Interviewer: The target, an actinomycete enzyme of the catechol 2,3-dioxygenase-like lactoylglutathione lyase family, is: MTATPTVQHIPGVGTVYLPVSDQDRSLAFYRDLLGFEVRTDTEFGEGFRWVEVAPAGAYTVIALVPPMGEEAPQPGGNAPFGFDTPNLEEAMAEFSSRGIKFEDLMGGEGPVPAMAYFRDPDGNRILLVEETTR

The starting minibinder is: MKSERERRIDRAVRAAYRMVGELARKRGRAVDEDDESDAAAEKLRRRIETAREENNSFLLMALLRYLVHALFN

Modelled complex:
């Protein structure tokens, strides 16, 4: 049987737009506490600023964007994404030492991976999930 | 009286229009001036206007991201 390479038309999630209320505070959290790189931090007059962060080498970037308009998504909800970690216990220990609090530790039995929530400075609730080898 | 969120969108829209103008000037200063640069700028302005009129914050954010990267990255 001949295998033909398949073009992956969507190689990944490109940009996640995360609502924040204070870009400096959020940048400090993602850069200094989570260890992400700053991919873009550009200002245009009158207080407009565009900020993107991501783990080193990651394809997906997270834009830290203040809500634009009355109908825009608001900070403080459940983030519609989660982060993976190769070792949840080690990650939690390190992040907790930096002041991040984890909630709802679950999983880690049978096929269900270990996972826990944390919140960024705006209360955005983010799931951190231990990678499986499967 | 405008809310803080409405003031943010107004600032973002003004920044987007300004970035379109700067991008058009930058591309128009290439070796040959190019009517495609002016046409592209007009299309971008129309898309910004559509995003504002329809309260489409994701379209606006995608346009802003594009403009930032085109000018600065």

Where do they meet?

Designer: Binder helices 1 and 3 cover target strands bearing Tyr17, Phe44, Phe48 and Trp50, and loops carrying Glu46 and Pro66 through Gln74. All structures and outcomes here are computed, not measured.

Interviewer: What does Arg5→Gln + Phe72→Tyr do to the binder?

Designer: Arg5, in helix 1, meets target Pro67, Gly69 and Gln74; Phe72, in helix 3, rests against Thr42 and Phe44. The pair is predicted to be tolerated, without gain, so the starting design stays. Gln5 hydrogen-bonds to the same loop and Tyr72 keeps the ring's contacts.

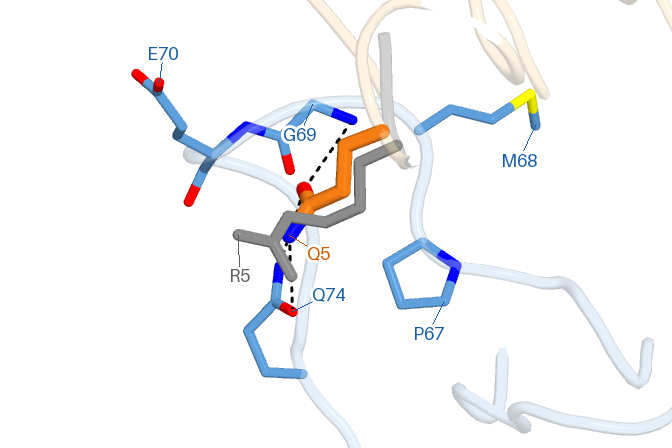
Arg5→Gln beside Pro67, Gly69, Glu70 and Gln74, with the old side chain gray, the new one orange and target residues blue. In every panel, a dashed line is a polar contact in that particular model; a bond that most other predictions lack is treated as absent in the text.

Interviewer: And Ala15→Ile + Leu60→Asp?

Designer: Ala15, in helix 1, touches target Phe48, while Leu60, in helix 3, grazes Met68. This is far inferior by the score, with no reliable placement of the binder. Branched bulk or a charge beside methionine could be responsible.

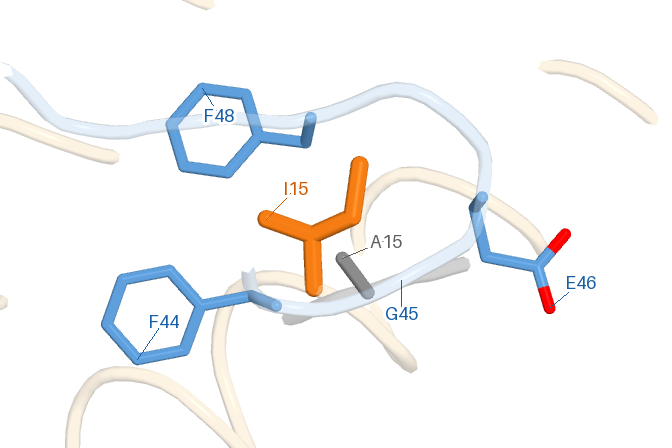
Ala15→Ile near target Phe44, Glu46 and Phe48.

Interviewer: What about Met19→Arg + Leu64→Phe?

Designer: Met19, in helix 1, lies against target Phe44 and Phe48; Leu64, in helix 3, sits among Phe48, Trp50 and Met68. The step is predicted to be severely damaging, and the binding arrangement becomes uncertain. This greasy patch may reject the charge, the larger ring or both.

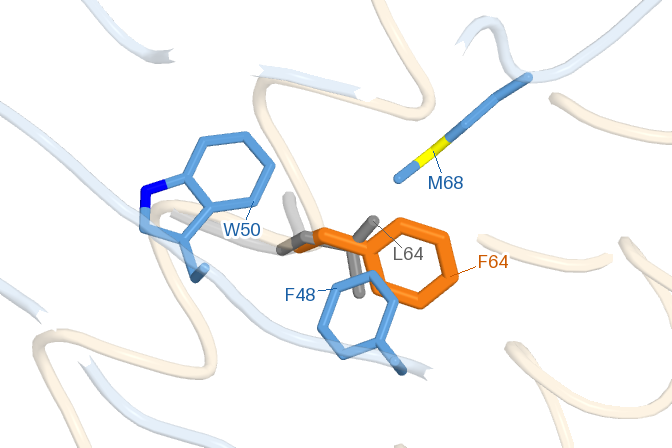
Leu64→Phe among target Phe48, Trp50 and Met68.

Interviewer: Met61→Arg, by itself?

Designer: Met61 reaches from helix 3 to target Tyr17, Trp50, Val65 and Met68. Arginine is inferior by the score and yields no dependable complex, probably because burying its charge among hydrophobic groups is costly.

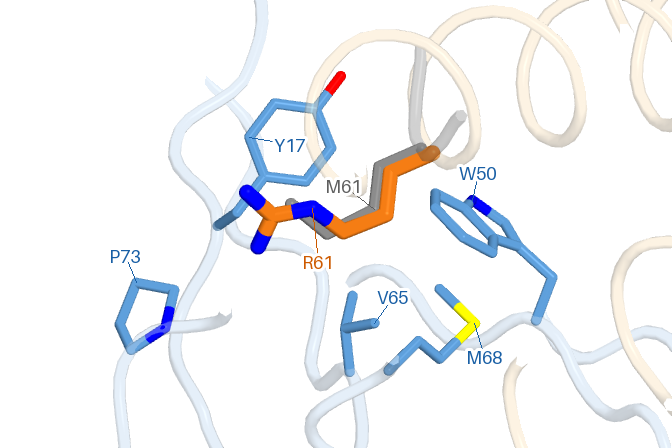
Met61→Arg amid target Tyr17, Trp50, Val65 and Met68.

Interviewer: How about Arg5→Gln + Arg65→Glu + Phe72→Leu?

Designer: Arg5 and Phe72 sit as before. Arg65, in helix 3, contacts target Thr15 and Trp50 and forms a salt bridge with Glu52. The combination is superior by the score and becomes the current lead. Glu65 hydrogen-bonds to Thr15 and Tyr17, perhaps offsetting its closeness to negative Glu52. Gln5 bonds to the loop, and Leu72 only brushes Thr40 and Thr42. No single change can be credited.

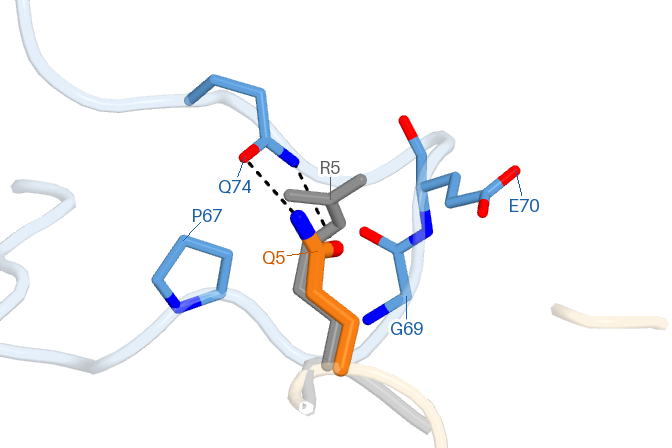
Arg5→Gln alongside target Pro67, Gly69, Glu70 and Gln74.

Interviewer: From there, Glu65→Phe + His69→Tyr?

Designer: Glu65 has those hydrogen bonds, and His69, further along helix 3, bonds to target Glu52. Replacing both is predicted to be damaging. Phe65 skims the surface and Tyr69 finds no lasting partner, so lost polar pairing is the likely cost.

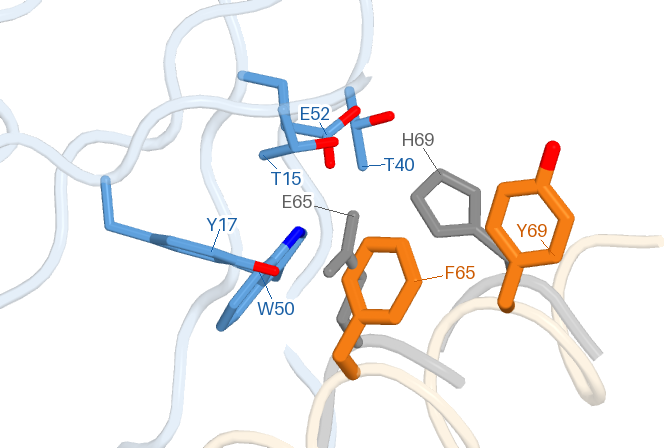
Glu65→Phe + His69→Tyr facing target Thr15, Tyr17, Trp50 and Glu52.

Interviewer: What happens with Arg8→Tyr + Arg11→Thr?

Designer: In helix 1, Arg8 touches target Pro66 and bonds to Pro67's backbone; Arg11 touches Gly47. The pair is predicted to be advantageous and is carried forward. Tyr8 lies against Pro66 and Met68, Thr11 reaches Phe48, and binder Ala12 now meets Met68. Together they may cover this nonpolar surface better than the arginines.

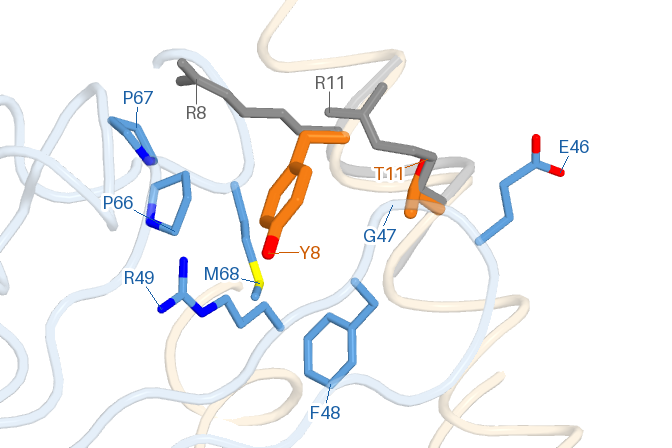
Arg8→Tyr + Arg11→Thr near target Gly47, Phe48, Pro66 and Met68.

Interviewer: And Gln5→Lys?

Designer: Gln5 contacts target Pro67 and Gly69 and bonds to Gln74 and Glu70's backbone. Lysine is level by the score, leaving the current lead unchanged. It adds a salt bridge with Glu70, but water may compete for such a pairing.

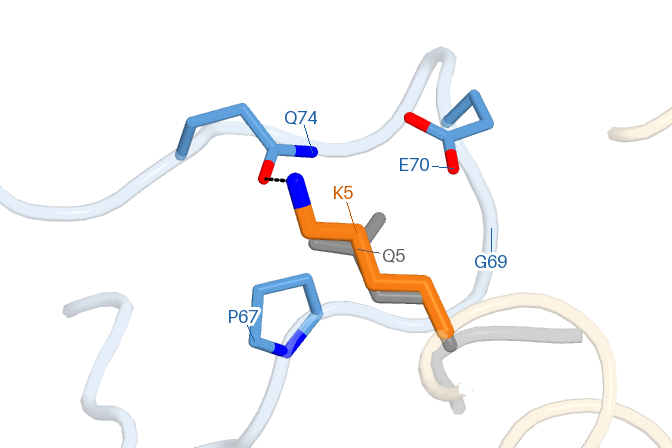
Gln5→Lys beside target Pro67, Gly69, Glu70 and Gln74.

Interviewer: Suppose both arginines return, with Gln5→Arg + Tyr8→Arg?

Designer: Gln5 holds that loop, and Tyr8 covers target Pro66 and Met68. By the score, the reversal is inferior. Arg5 still bonds to Gln74, but Arg8 trades Met68 for Pro67, and binder Ala12 and Leu60 also lose Met68. Since position 5 has seemed permissive, losing tyrosine is the likelier cause.

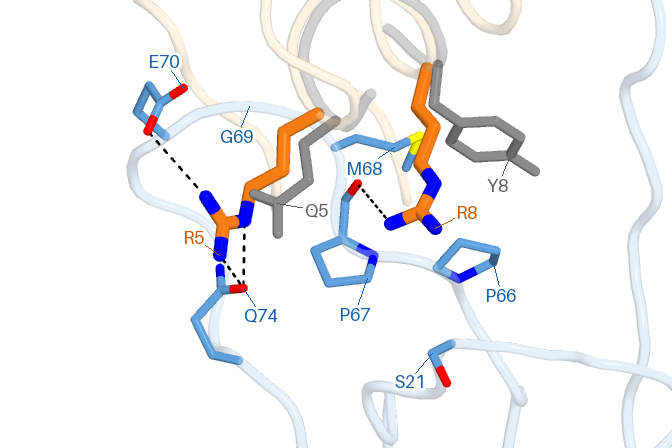
Gln5→Arg + Tyr8→Arg along the target loop from Pro66 to Gln74.

Interviewer: What does Ala15→Gln give?

Designer: Ala15 touches only target Phe48. Glutamine is superior by the score and joins the current lead. It keeps Phe48 and hydrogen-bonds to Glu46 and Gly45's backbone, while binder Tyr8 gains Phe48. There is evidently room here, and a flexible, polar-tipped chain may use it better than isoleucine, although that came with another change.

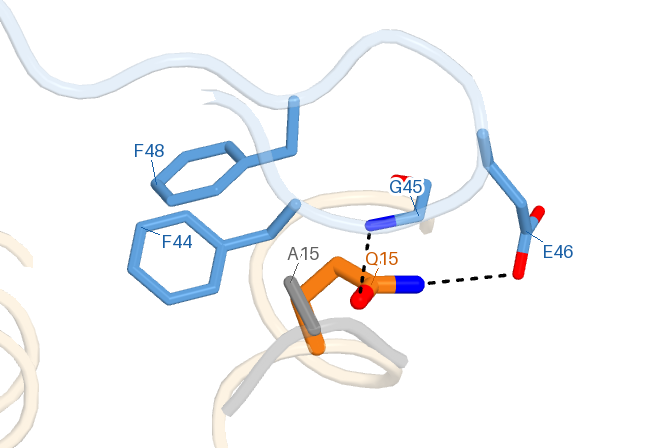
Ala15→Gln beside target Gly45, Glu46 and Phe48.

Interviewer: Then Ile9→Met + Asn55→Arg?

Designer: Ile9, in helix 1, meets target Met68 and Gly69; Asn55, in a binder loop, just grazes Glu71. This step is predicted to be advantageous, and both changes are kept. Met9 retains the same partners, Arg55 forms a salt bridge with Glu71, and binder residues 3, 5 and 6 settle against Glu70. The new charge pair plausibly helps, though it is not isolated.

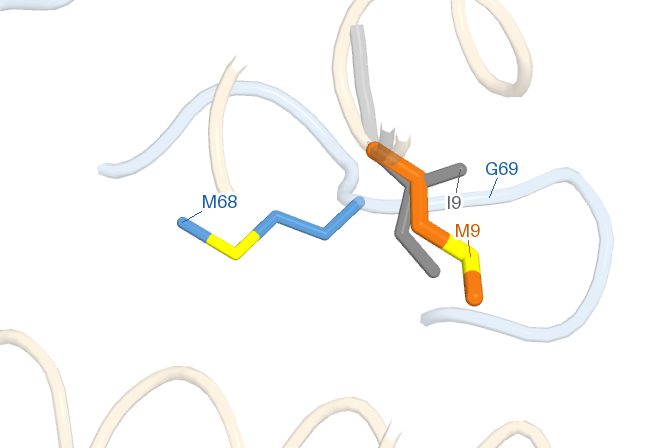
Ile9→Met against target Met68 and Gly69.

Interviewer: How does Ser3→Asn fare?

Designer: Ser3, just before helix 1, hydrogen-bonds to target Glu70. Asparagine is predicted to be tolerated but no better, so serine stays. It makes the same bond, suggesting either small polar group serves.

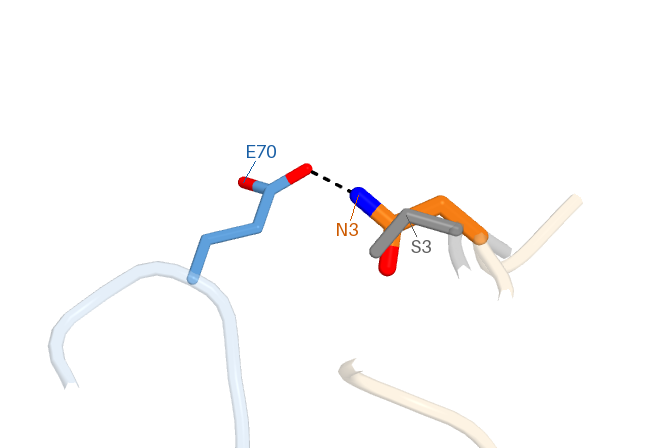
Ser3→Asn next to target Glu70.

Interviewer: And Glu6→Asp + Tyr8→Leu + Leu64→Ala?

Designer: Glu6, in helix 1, bonds to target Glu70's backbone. Tyr8 covers Phe48, Pro66 and Met68, and Leu64 touches Phe48, Trp50 and Met68. The result is inferior by the score. Asp6 preserves the bond, but Leu8 only skims Pro66 and Pro67, and Ala64 keeps just Trp50. Poorer coverage of Phe48 and Met68 probably explains it.

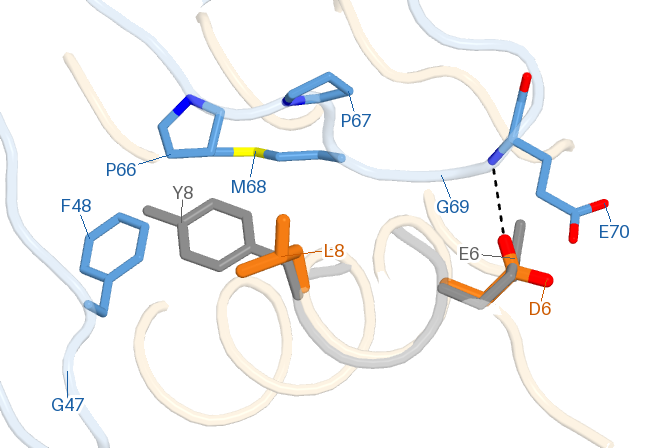
Glu6→Asp + Tyr8→Leu near target Phe48, Pro66, Met68 and Glu70.

Interviewer: What about Ala12→Lys + Leu64→Val?

Designer: Ala12, in helix 1, shares target Phe48 and Met68 with Leu64. The prediction is heavily damaging, with no trustworthy docking. Lysine may force length and charge into a tight nonpolar space, and valine is shorter and less suited to helices than leucine. Either could matter.

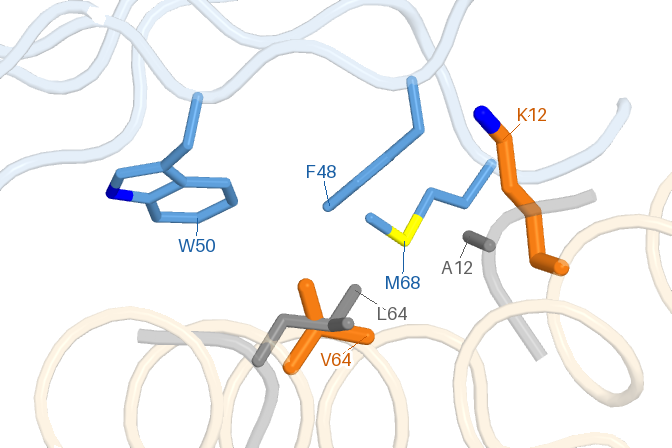
Ala12→Lys + Leu64→Val around target Phe48, Trp50 and Met68.

Interviewer: And Ser3→Tyr + Glu65→Asp + Val68→Phe?

Designer: Ser3 bonds to target Glu70, Glu65 bonds to Thr15 and Tyr17, and Val68, in helix 3, touches Phe44 and Trp50. By the score, this is far inferior. Tyr3 lets go of Glu70 and the shorter Asp65 misses Thr15. Phe68 adds Thr40 and Thr42, but binder Phe58 loses Tyr17 and Pro73, so the added bulk may displace the helix.

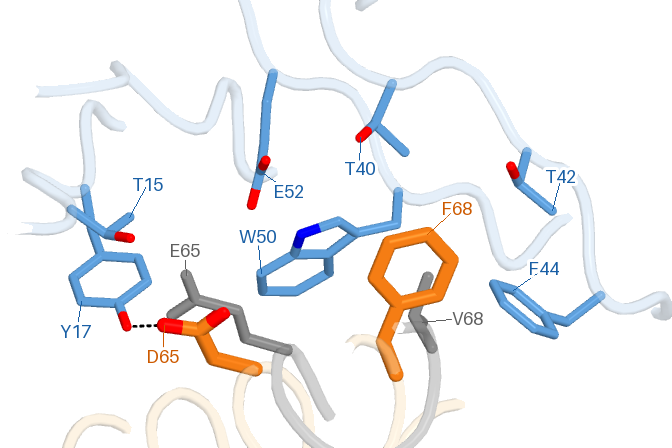
Glu65→Asp + Val68→Phe over target Thr15, Tyr17, Phe44 and Trp50.

Interviewer: What of Phe58→Tyr?

Designer: Phe58, early in helix 3, rests against target Tyr17 and Pro73. Tyrosine is predicted to be tolerated, with no advantage, so phenylalanine remains. The ring keeps both contacts, and the hydroxyl appears to add nothing.

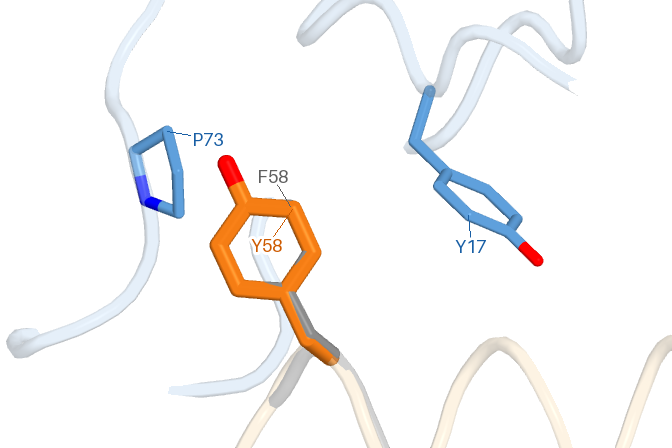
Phe58→Tyr against target Tyr17 and Pro73.

Interviewer: Which design is best overall?

Designer: The one carrying Arg5→Gln + Arg8→Tyr + Ile9→Met + Arg11→Thr + Ala15→Gln + Asn55→Arg + Arg65→Glu + Phe72→Leu. It is far superior to the start by the score, and its interface is confidently predicted.

Its sequence is: MKSEQERYMDTAVRQAYRMVGELARKRGRAVDEDDESDAAAEKLRRRIETAREERNSFLLMALLEYLVHALLN

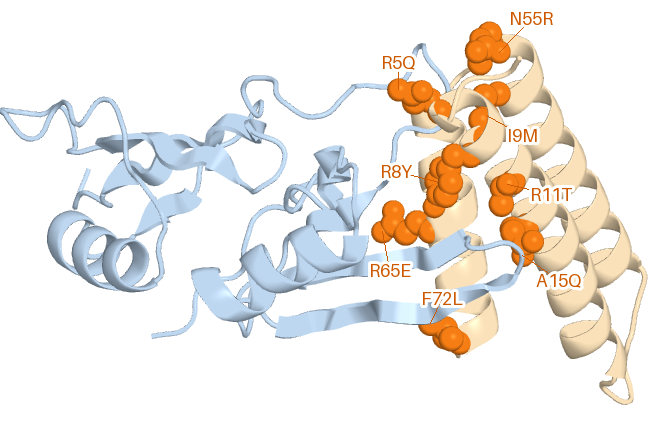
The whole final complex, with the target pale blue, the binder pale orange and side chains differing from the start as orange spheres.

Interviewer: So what does this target want from a binder?

Designer: The predictions favor close nonpolar coverage of target Phe44, Phe48, Trp50 and Met68. On the binder, that means tyrosine at 8, little alanine at 12, methionines at 9, 19 and 61, leucine at 64 and valine at 68. Phenylalanine or tyrosine at 58 covers target Tyr17 and Pro73.

Around that core, they favor polar groups that reach a partner: binder Gln15 to target Gly45's backbone, Glu65 to Thr15 and Tyr17, His69 to Glu52, and Arg55 to Glu71. Binder positions 3 and 5 allow some polar variety.

They disfavor charge in the hydrophobic center, most clearly at binder position 61. Resizing Leu64, or putting large rings at 65 and 68, also looks risky, though those changes only appear in combination with others.